# Tuning a helical minibinder against a DUF4919 protein

The target is a DUF4919 domain-containing protein from Gammaproteobacteria, possibly one domain of it: MKDRWHNSTPDDNEREVLSEKSLSDQASALAFIQWRTALNSAIDLHAEDYRYDNDHQRVGVITEYLAFQIQLIDRLCSEFLLPGEREVLVNGVCQKAADQIQENLEDIAGPGDYKPPFIALLNKRFSDYAEFRYKDGRPGYEAMRYLGYAVLMLLGEDQTNRWVIDQVMEIDGPAIVDQNIKSMNRLFGRE

The starting design is a 65-residue minibinder: EEEEEEEEEEEFKEILEEFSEAIDEIFDLPSPRDRASELAKLAEKFAAAIRILLRMFFFRSRRRR

Predicted structure:
């Protein structure tokens, strides 16, 4: 989607730098959609008879899907947001996802400090996913396999869960990617 | 027990479909800024439903070990 005309002239309308309030609304919207998407994908594993043994695994799968989605939108927005706008958006989504983790896990598991482990995972996964090649914002085979592997290792390699990588790579992962691309396009007018 | 899990799964899917439908309605608004604003409001409106979904998914005290 090249717009040479816009690039060849000084922006006399000074392309509106997206305000922190506007980006905050987008971050909230993305965080909400990403939570719904992560939950749907985690529940989909249960519905397909893959087995969770405990709450640590349930939280872990949700957080792996959140980390994947957040790094994905970081790559997507790098194509059309200014570096400062990108930083505000991605940090906003991270903060809202961390708030959601804290609020929901306190409700389910009682008092605790749930943000630091989530932030640590998020930082690690940003570094891990940065090693993979994406094309037009879409993750390639290696990134998708890594997500499936992360989920499988969390649930455990046994007879019941042996096809988790395939489920993630072929069904839930692509659905997550499609949803995030749609969300970014709709929220930033990129249709 | 098996029947209870199937009813639970259908309830999850119905709630998630309601979210998806509400999101799609907002995405049909003409302005991207209105889409973001209305989704942020939707997120607050459905916060309780999200809590219910998570509790159902986690079922800590109701699942046999």
């Amino acid at each position: 989607m090249k717009d040479r005309w816009h690039n060849s002239t000084p922006d006399d309308n000074e392309r509106e730098v997206l305000s922190e309030k506007s980006l905050s609304d987008q971050a909230s919207a993305l965080a909400f959609i990403q939570w719904r998407t992560a939950l749907n994908s985690a529940i989909d594993l249960h519905a397909e008879d893959y087995r969770y043994d405990n709450d640590h695994q349930r939280v872990g799968v949700i957080t792996e899907y959140l980390a994947f989605q957040i790094q994905l939108i970081d790559r997507l927005c790098s194509e059309f947001l200014l570096p400062g706008e990108r930083e505000v958006l991605v940090n906003g989504v991270c903060q809202k996802a961390a708030d959601q983790i804290q609020e929901n896990l306190e409700d389910i598991a009682g008092p605790g400090d749930y943000k630091p482990p989530f932030i640590a995972l998020l930082n690690k996964r940003f570094s891990d996913y940065a090693e993979f090649r994406y094309k037009d914002g879409r993750p390639g085979y290696e990134a998708m396999r890594y997500l499936g592997y992360a989920v499988l290792m969390l649930l455990g390699e046994d007879q019941t869960n042996r096809w988790v990588i395939d489920q993630v790579m072929e069904i839930d992962g692509p659905a997550i990617v499609d949803q995030n691309i749609k969300s970014m396009n709709r929220l930033f007018g990129r249709e | 027990e098996e029947e209870e899990e199937e009813e639970e799964e259908e309830e999850f899917k119905e709630i998630l479909e309601e979210f998806s439908e509400a999101i799609d309605e907002i995405f049909d608004l003409p302005s991207p800024r209105d889409r973001a604003s209305e989704l942020a409001k939707l997120a607050e409106k459905f916060a309780a439903a999200i809590r219910i979904l998570l509790r159902m998914f986690f079922f800590r005290s109701r699942r046999r070990r």

The site is mostly helical. Nonpolar target residues such as F32, I33, W35, L39, I43 and I62 lie among charged ones, including R36, D55, D107, K182 and R186. The binder meets them with two helices.

All structures and outcomes here are computed, and none has been checked by experiment. Each candidate makes one replacement in the binder and is compared with the running best, initially the starting design. It is carried forward only if it improves the prediction.

## The ends of helix 2

Q: Would P32A hurt how this binder is predicted to stick to the target?

A: Yes, it's predicted to hurt badly. Binder P32, near the start of helix 2, rests against target F188 and G189, whereas alanine only grazes target L187. The salt bridge from binder D24 to target K182 also disappears. Proline's rigid ring may both supply contact and set the local backbone.

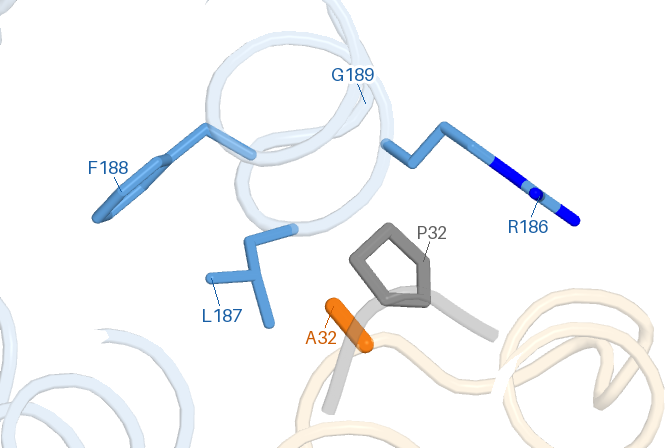
P32A near target R186, L187, F188 and G189, with the old side chain gray, the new one orange and target residues blue. In every panel, a dashed line is a polar contact in that particular model; the text counts only contacts that most of the models share.

Q: Does F58S damage the modelled interface?

A: No, predicted binding holds. Binder F58, toward the far end of helix 2, lies against target D55, R58, V59, I62 and I108. Serine trades all that for a hydrogen bond to D55. The new bond may compensate, or the ring may matter less than its contacts suggest.

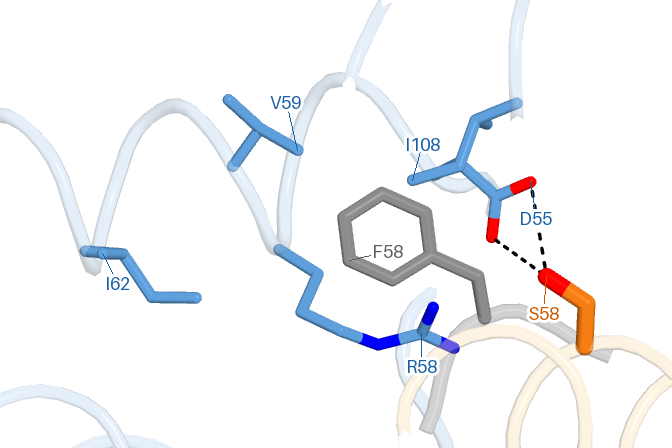
F58S with target D55, R58, V59, I62 and I108.

Q: Would A36P be a stronger or a weaker candidate?

A: Weaker, the prediction says. Proline keeps alanine's contacts with target D25 and Q26 and adds L187, but neighboring binder R35 stops leaning on target R186. Proline lacks a backbone NH and may strain the helix here, outweighing the added contact.

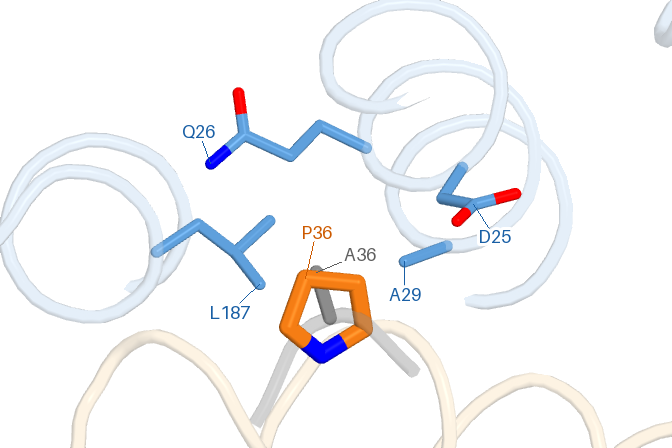
A36P beside target D25, Q26, A29 and L187.

Q: Does P32S weaken or strengthen predicted binding?

A: It weakens it greatly in the model. Serine gives up target F188 and G189 and finds no lasting partner, while binder R35 loses its hydrogen bond to the backbone of target R186. Alanine and serine both fare poorly, which points to the proline ring itself.

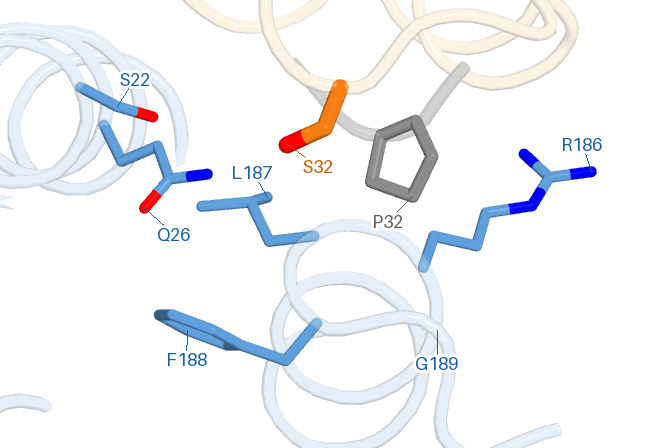
P32S near target Q26, R186, L187, F188 and G189.

Q: Would R55K be expected to hurt binding?

A: No, it's predicted to have no real effect. Binder R55 on helix 2 forms a salt bridge with target D107, and lysine does the same. Either positive side chain seems to serve.

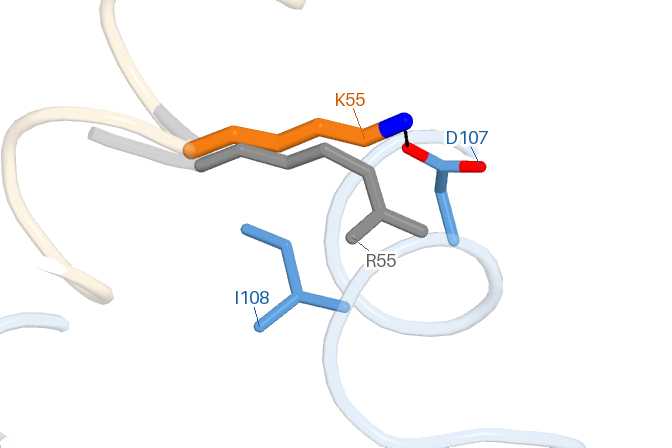
R55K with target D107 and I108.

## Near the target's R36, W35 and R186

Q: Can you tell whether L16V damages the modelled interface?

A: It does, and predicted binding suffers severely. Binder L16 on helix 1 sits against target R36 and N40, with a backbone hydrogen bond to R36. Valine loses that bond and scarcely reaches either residue. Being shorter and branched near the backbone, it probably fits both the surface and the helix less well.

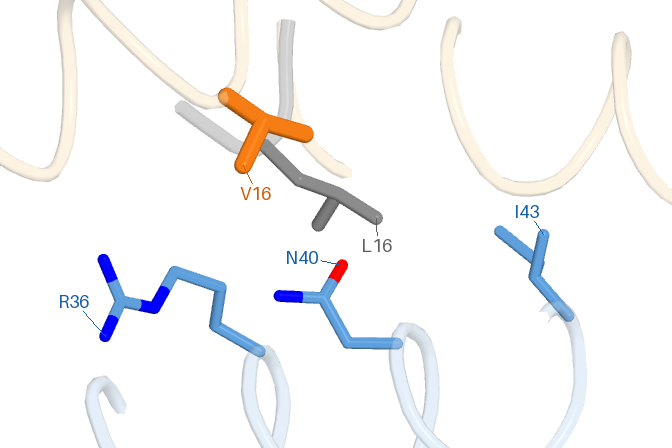
L16V facing target R36, N40 and I43.

Q: Would L54A make a stronger or a weaker candidate?

A: Neither; it is computed to be about equivalent. Binder L54 on helix 2 touches target W35, L39 and N104, and alanine retains only L39. Meanwhile binder I50 picks up target W35 and binder R51 gains a salt bridge to target D107, so neighbors may cover the loss.

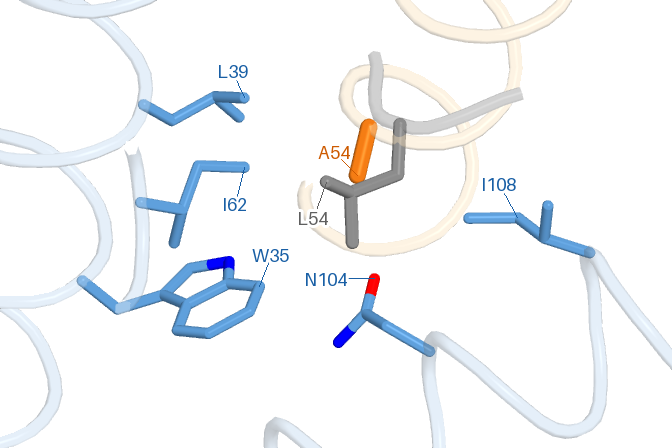
L54A among target W35, L39, N104 and I108.

Q: Does R35L weaken or strengthen predicted binding?

A: The model says it weakens it. Binder R35, early in helix 2, lies along target R186 and hydrogen-bonds to its backbone, despite their like charges. Leucine keeps the contact but its side chain cannot make that bond. A new backbone bond from binder L29 to target R186 apparently does not make up for it.

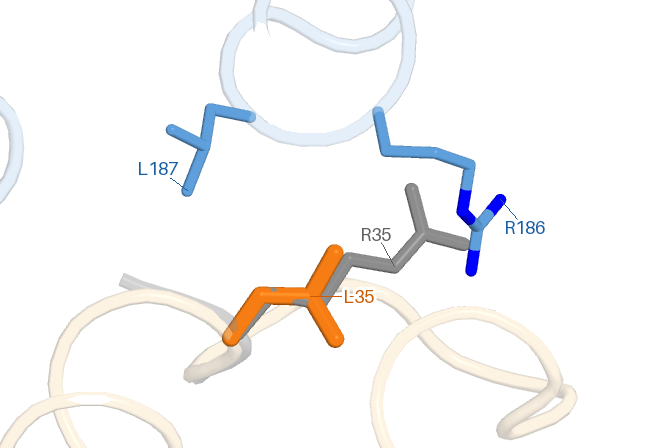
R35L next to target R186 and L187.

Q: Would L54Y hurt the predicted hold on the target?

A: No, little change is expected. Tyrosine keeps leucine's contacts with target W35 and L39, hydrogen-bonds to their backbone and exchanges N104 for I62. With alanine and tyrosine both tolerated, this position seems undemanding about size.

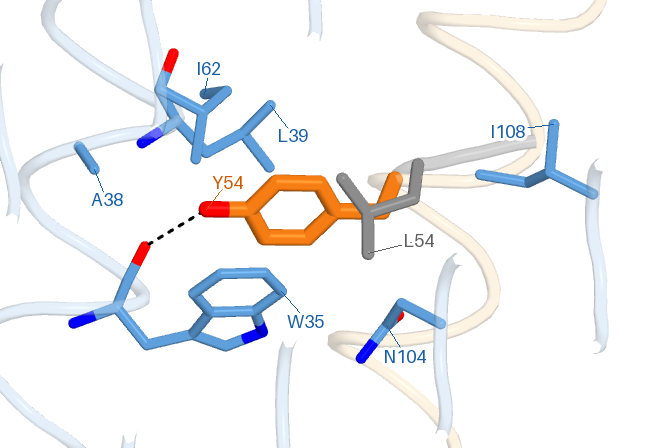
L54Y among target W35, L39, I62 and N104.

Q: Is R35T expected to damage the interface?

A: Yes, predicted binding suffers. Threonine touches target L187, giving up arginine's contact and hydrogen bond with target R186. Both threonine and leucine remove the like-charge pairing and still do worse, suggesting that arginine's reach and bond are worth the repulsion.

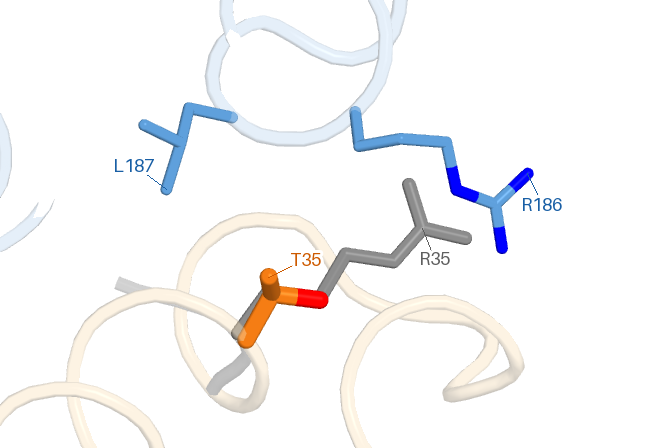
R35T next to target R186 and L187.

## Beside the target's K182 and S183

Q: Would F27V be a stronger or a weaker candidate?

A: Far weaker, by prediction. Binder F27, at the end of helix 1, spans target I33, K182, S183, R186 and L187. Valine reaches only R186, and binder I23 loses touch with target F32. Valine seems too small to bridge this surface and offers no polar interaction in exchange.

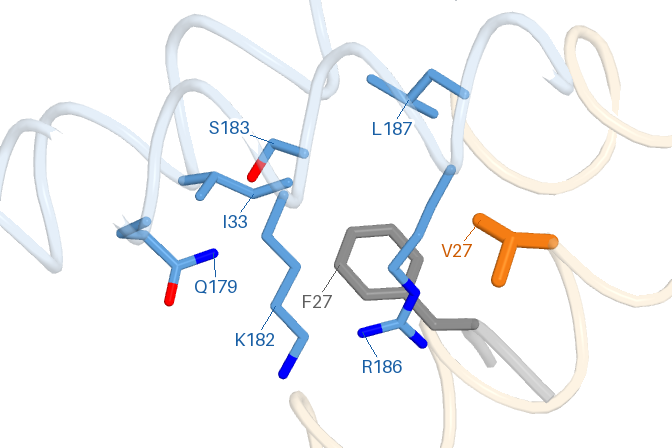
F27V with target I33, K182, S183, R186 and L187.

Q: Does F27D weaken or strengthen predicted binding?

A: Neither; it's steady in the model. Aspartate gives up most of the ring's packing but forms salt bridges with target K182 and R186, plus a backbone hydrogen bond to R186. Binder D24 loses its own bridge to target K182. Charge pairing can apparently stand in for aromatic bulk here.

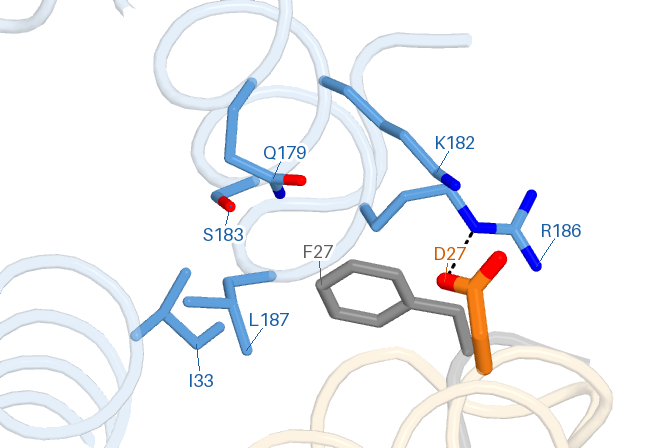
F27D with target I33, K182, S183 and R186.

## Around the target's I43 and H46

Q: Would F57W hurt how the binder is predicted to stick?

A: No, it's expected to help a great deal, actually. Binder F57, late in helix 2, nestles against target A42, I43, Y52, R58 and I62, and tryptophan keeps all but I62. Binder R51 also gains a salt bridge to target D107. The contacts alone don't explain so large a gain, though the broader ring may fill the space better. F57W becomes the running best.

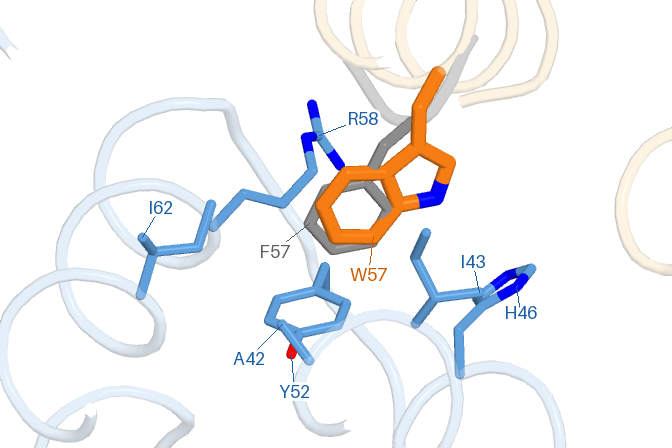
F57W among target A42, I43, H46, Y52, R58 and I62.

Q: Does E5Q damage the modelled interface?

A: No, binding is predicted to hold. Position 5, early in helix 1, makes no persistent target contact as glutamate or glutamine. A salt bridge appears far away, between binder R35 and target E191, without evident benefit.

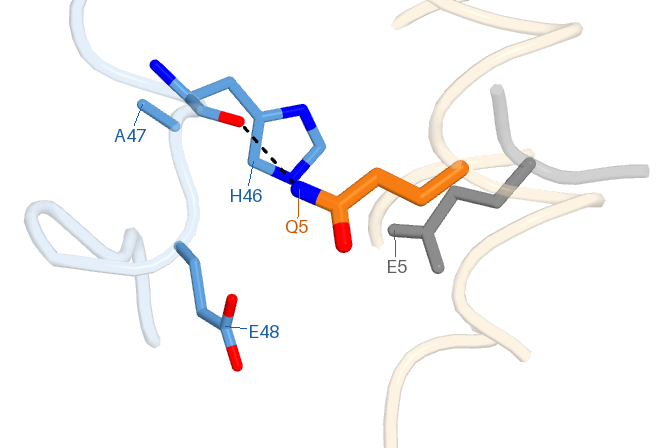
E5Q near target H46, A47 and E48.

Q: Would E5D be a stronger or a weaker candidate?

A: Neither, as the two are predicted to be about level. Aspartate also stays clear of the target. Shortening this side chain matters no more than removing its charge, as suits a position outside the interface.

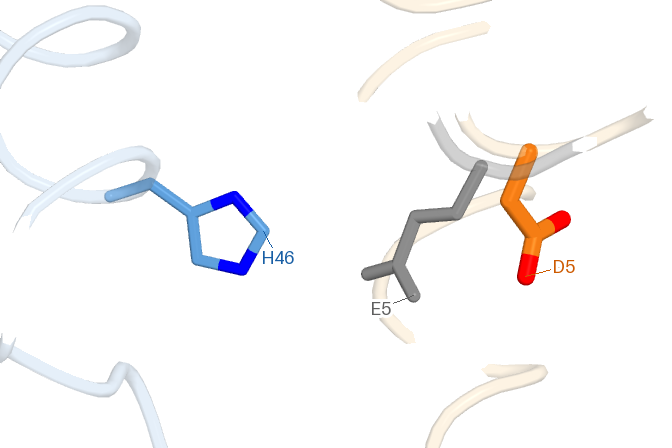
E5D near target H46.

Q: Does L53V weaken or strengthen predicted binding?

A: It weakens it sharply in the model. Binder L53 on helix 2 only brushes target L39 and I43, and valine sits more firmly against L39, so the local contacts don't explain the drop. However, binder L16, I23 and F27 lose interactions with target R36, F32 and K182, respectively. Leucine may help position the binder's helices against each other.

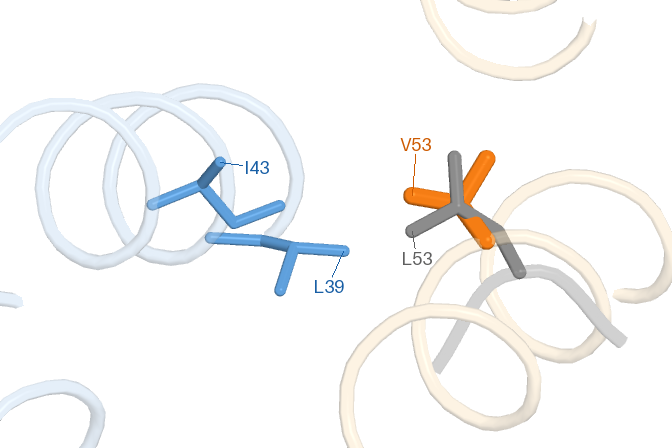
L53V facing target L39 and I43.

## Along the target's F32 and I33

Q: Would A43G be expected to hurt binding?

A: No, it's predicted to help. Binder A43, midway along helix 2, presses against target F32, which glycine hardly contacts. Binder F19 now meets that ring, and binder E9 and K13 reach target I43. Although glycine usually destabilizes helices, removing the methyl group may let helix 1 settle differently. A43G joins F57W in the running best.

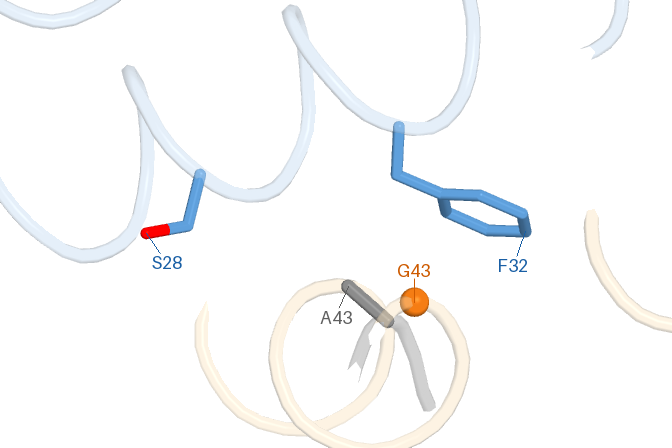
A43G beside target S28 and F32.

Q: Can you tell whether F27L damages the modelled interface?

A: Yes, binding is predicted to suffer. In the running best, binder F27 covers target I33, K182, S183 and R186, with a backbone hydrogen bond to R186. Leucine keeps only the interactions with R186. Like valine, it seems to offer neither phenylalanine's breadth nor aspartate's charge.

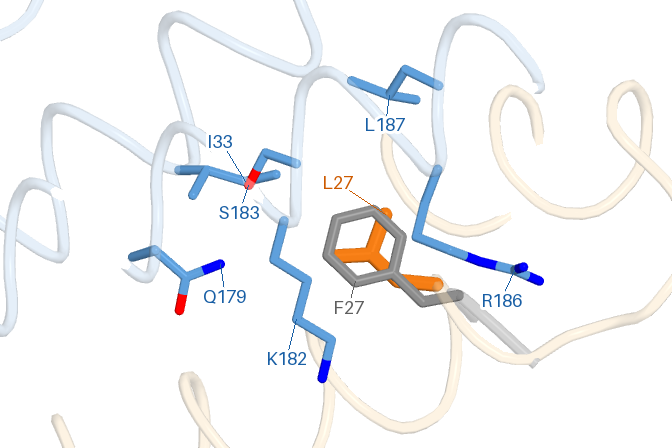
F27L with target I33, K182, S183 and R186.

## The resulting design

The overall best is A43G/F57W, which has a confidently modelled interface and is predicted to bind far better than the starting design: EEEEEEEEEEEFKEILEEFSEAIDEIFDLPSPRDRASELAKLGEKFAAAIRILLRMWFFRSRRRR

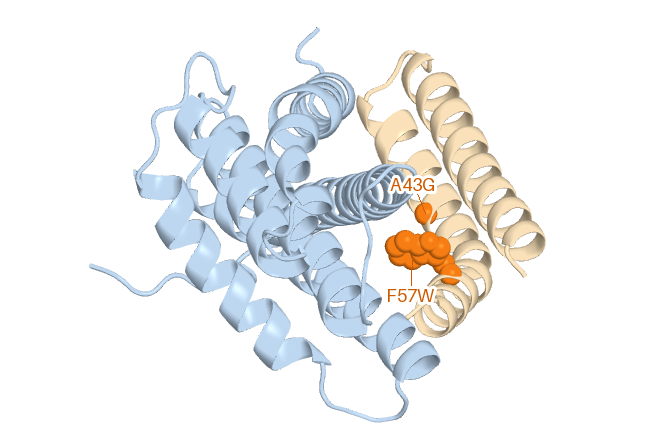
The whole final complex, with the target pale blue, the binder pale orange and side chains that differ from the start as orange spheres.

## What this target wants from a binder

The predictions favor tryptophan at binder position 57, against target A42, I43, Y52 and R58, and glycine at binder position 43, opposite target F32. They favor keeping binder L16 against target R36 and N40, and binder L53 despite its slight direct contact. Binder F19, I23, L42 and F46 also cover target F32 in the final model, but were never varied.

Around target R186, the predictions favor proline at binder position 32, arginine at 35 and phenylalanine at 27. Aspartate matched that phenylalanine in the starting design, probably by pairing with the target's positive charges.

Other binder positions look more forgiving. Position 55 accepts arginine or lysine opposite target D107, 54 accepts alanine or tyrosine, 58 accepts serine, and 5 accepts glutamine or aspartate. These were tested singly, so their combinations are unknown.

The predictions argue against valine at binder positions 16, 27 and 53, leucine at 27, alanine or serine at 32, leucine or threonine at 35, and proline at 36.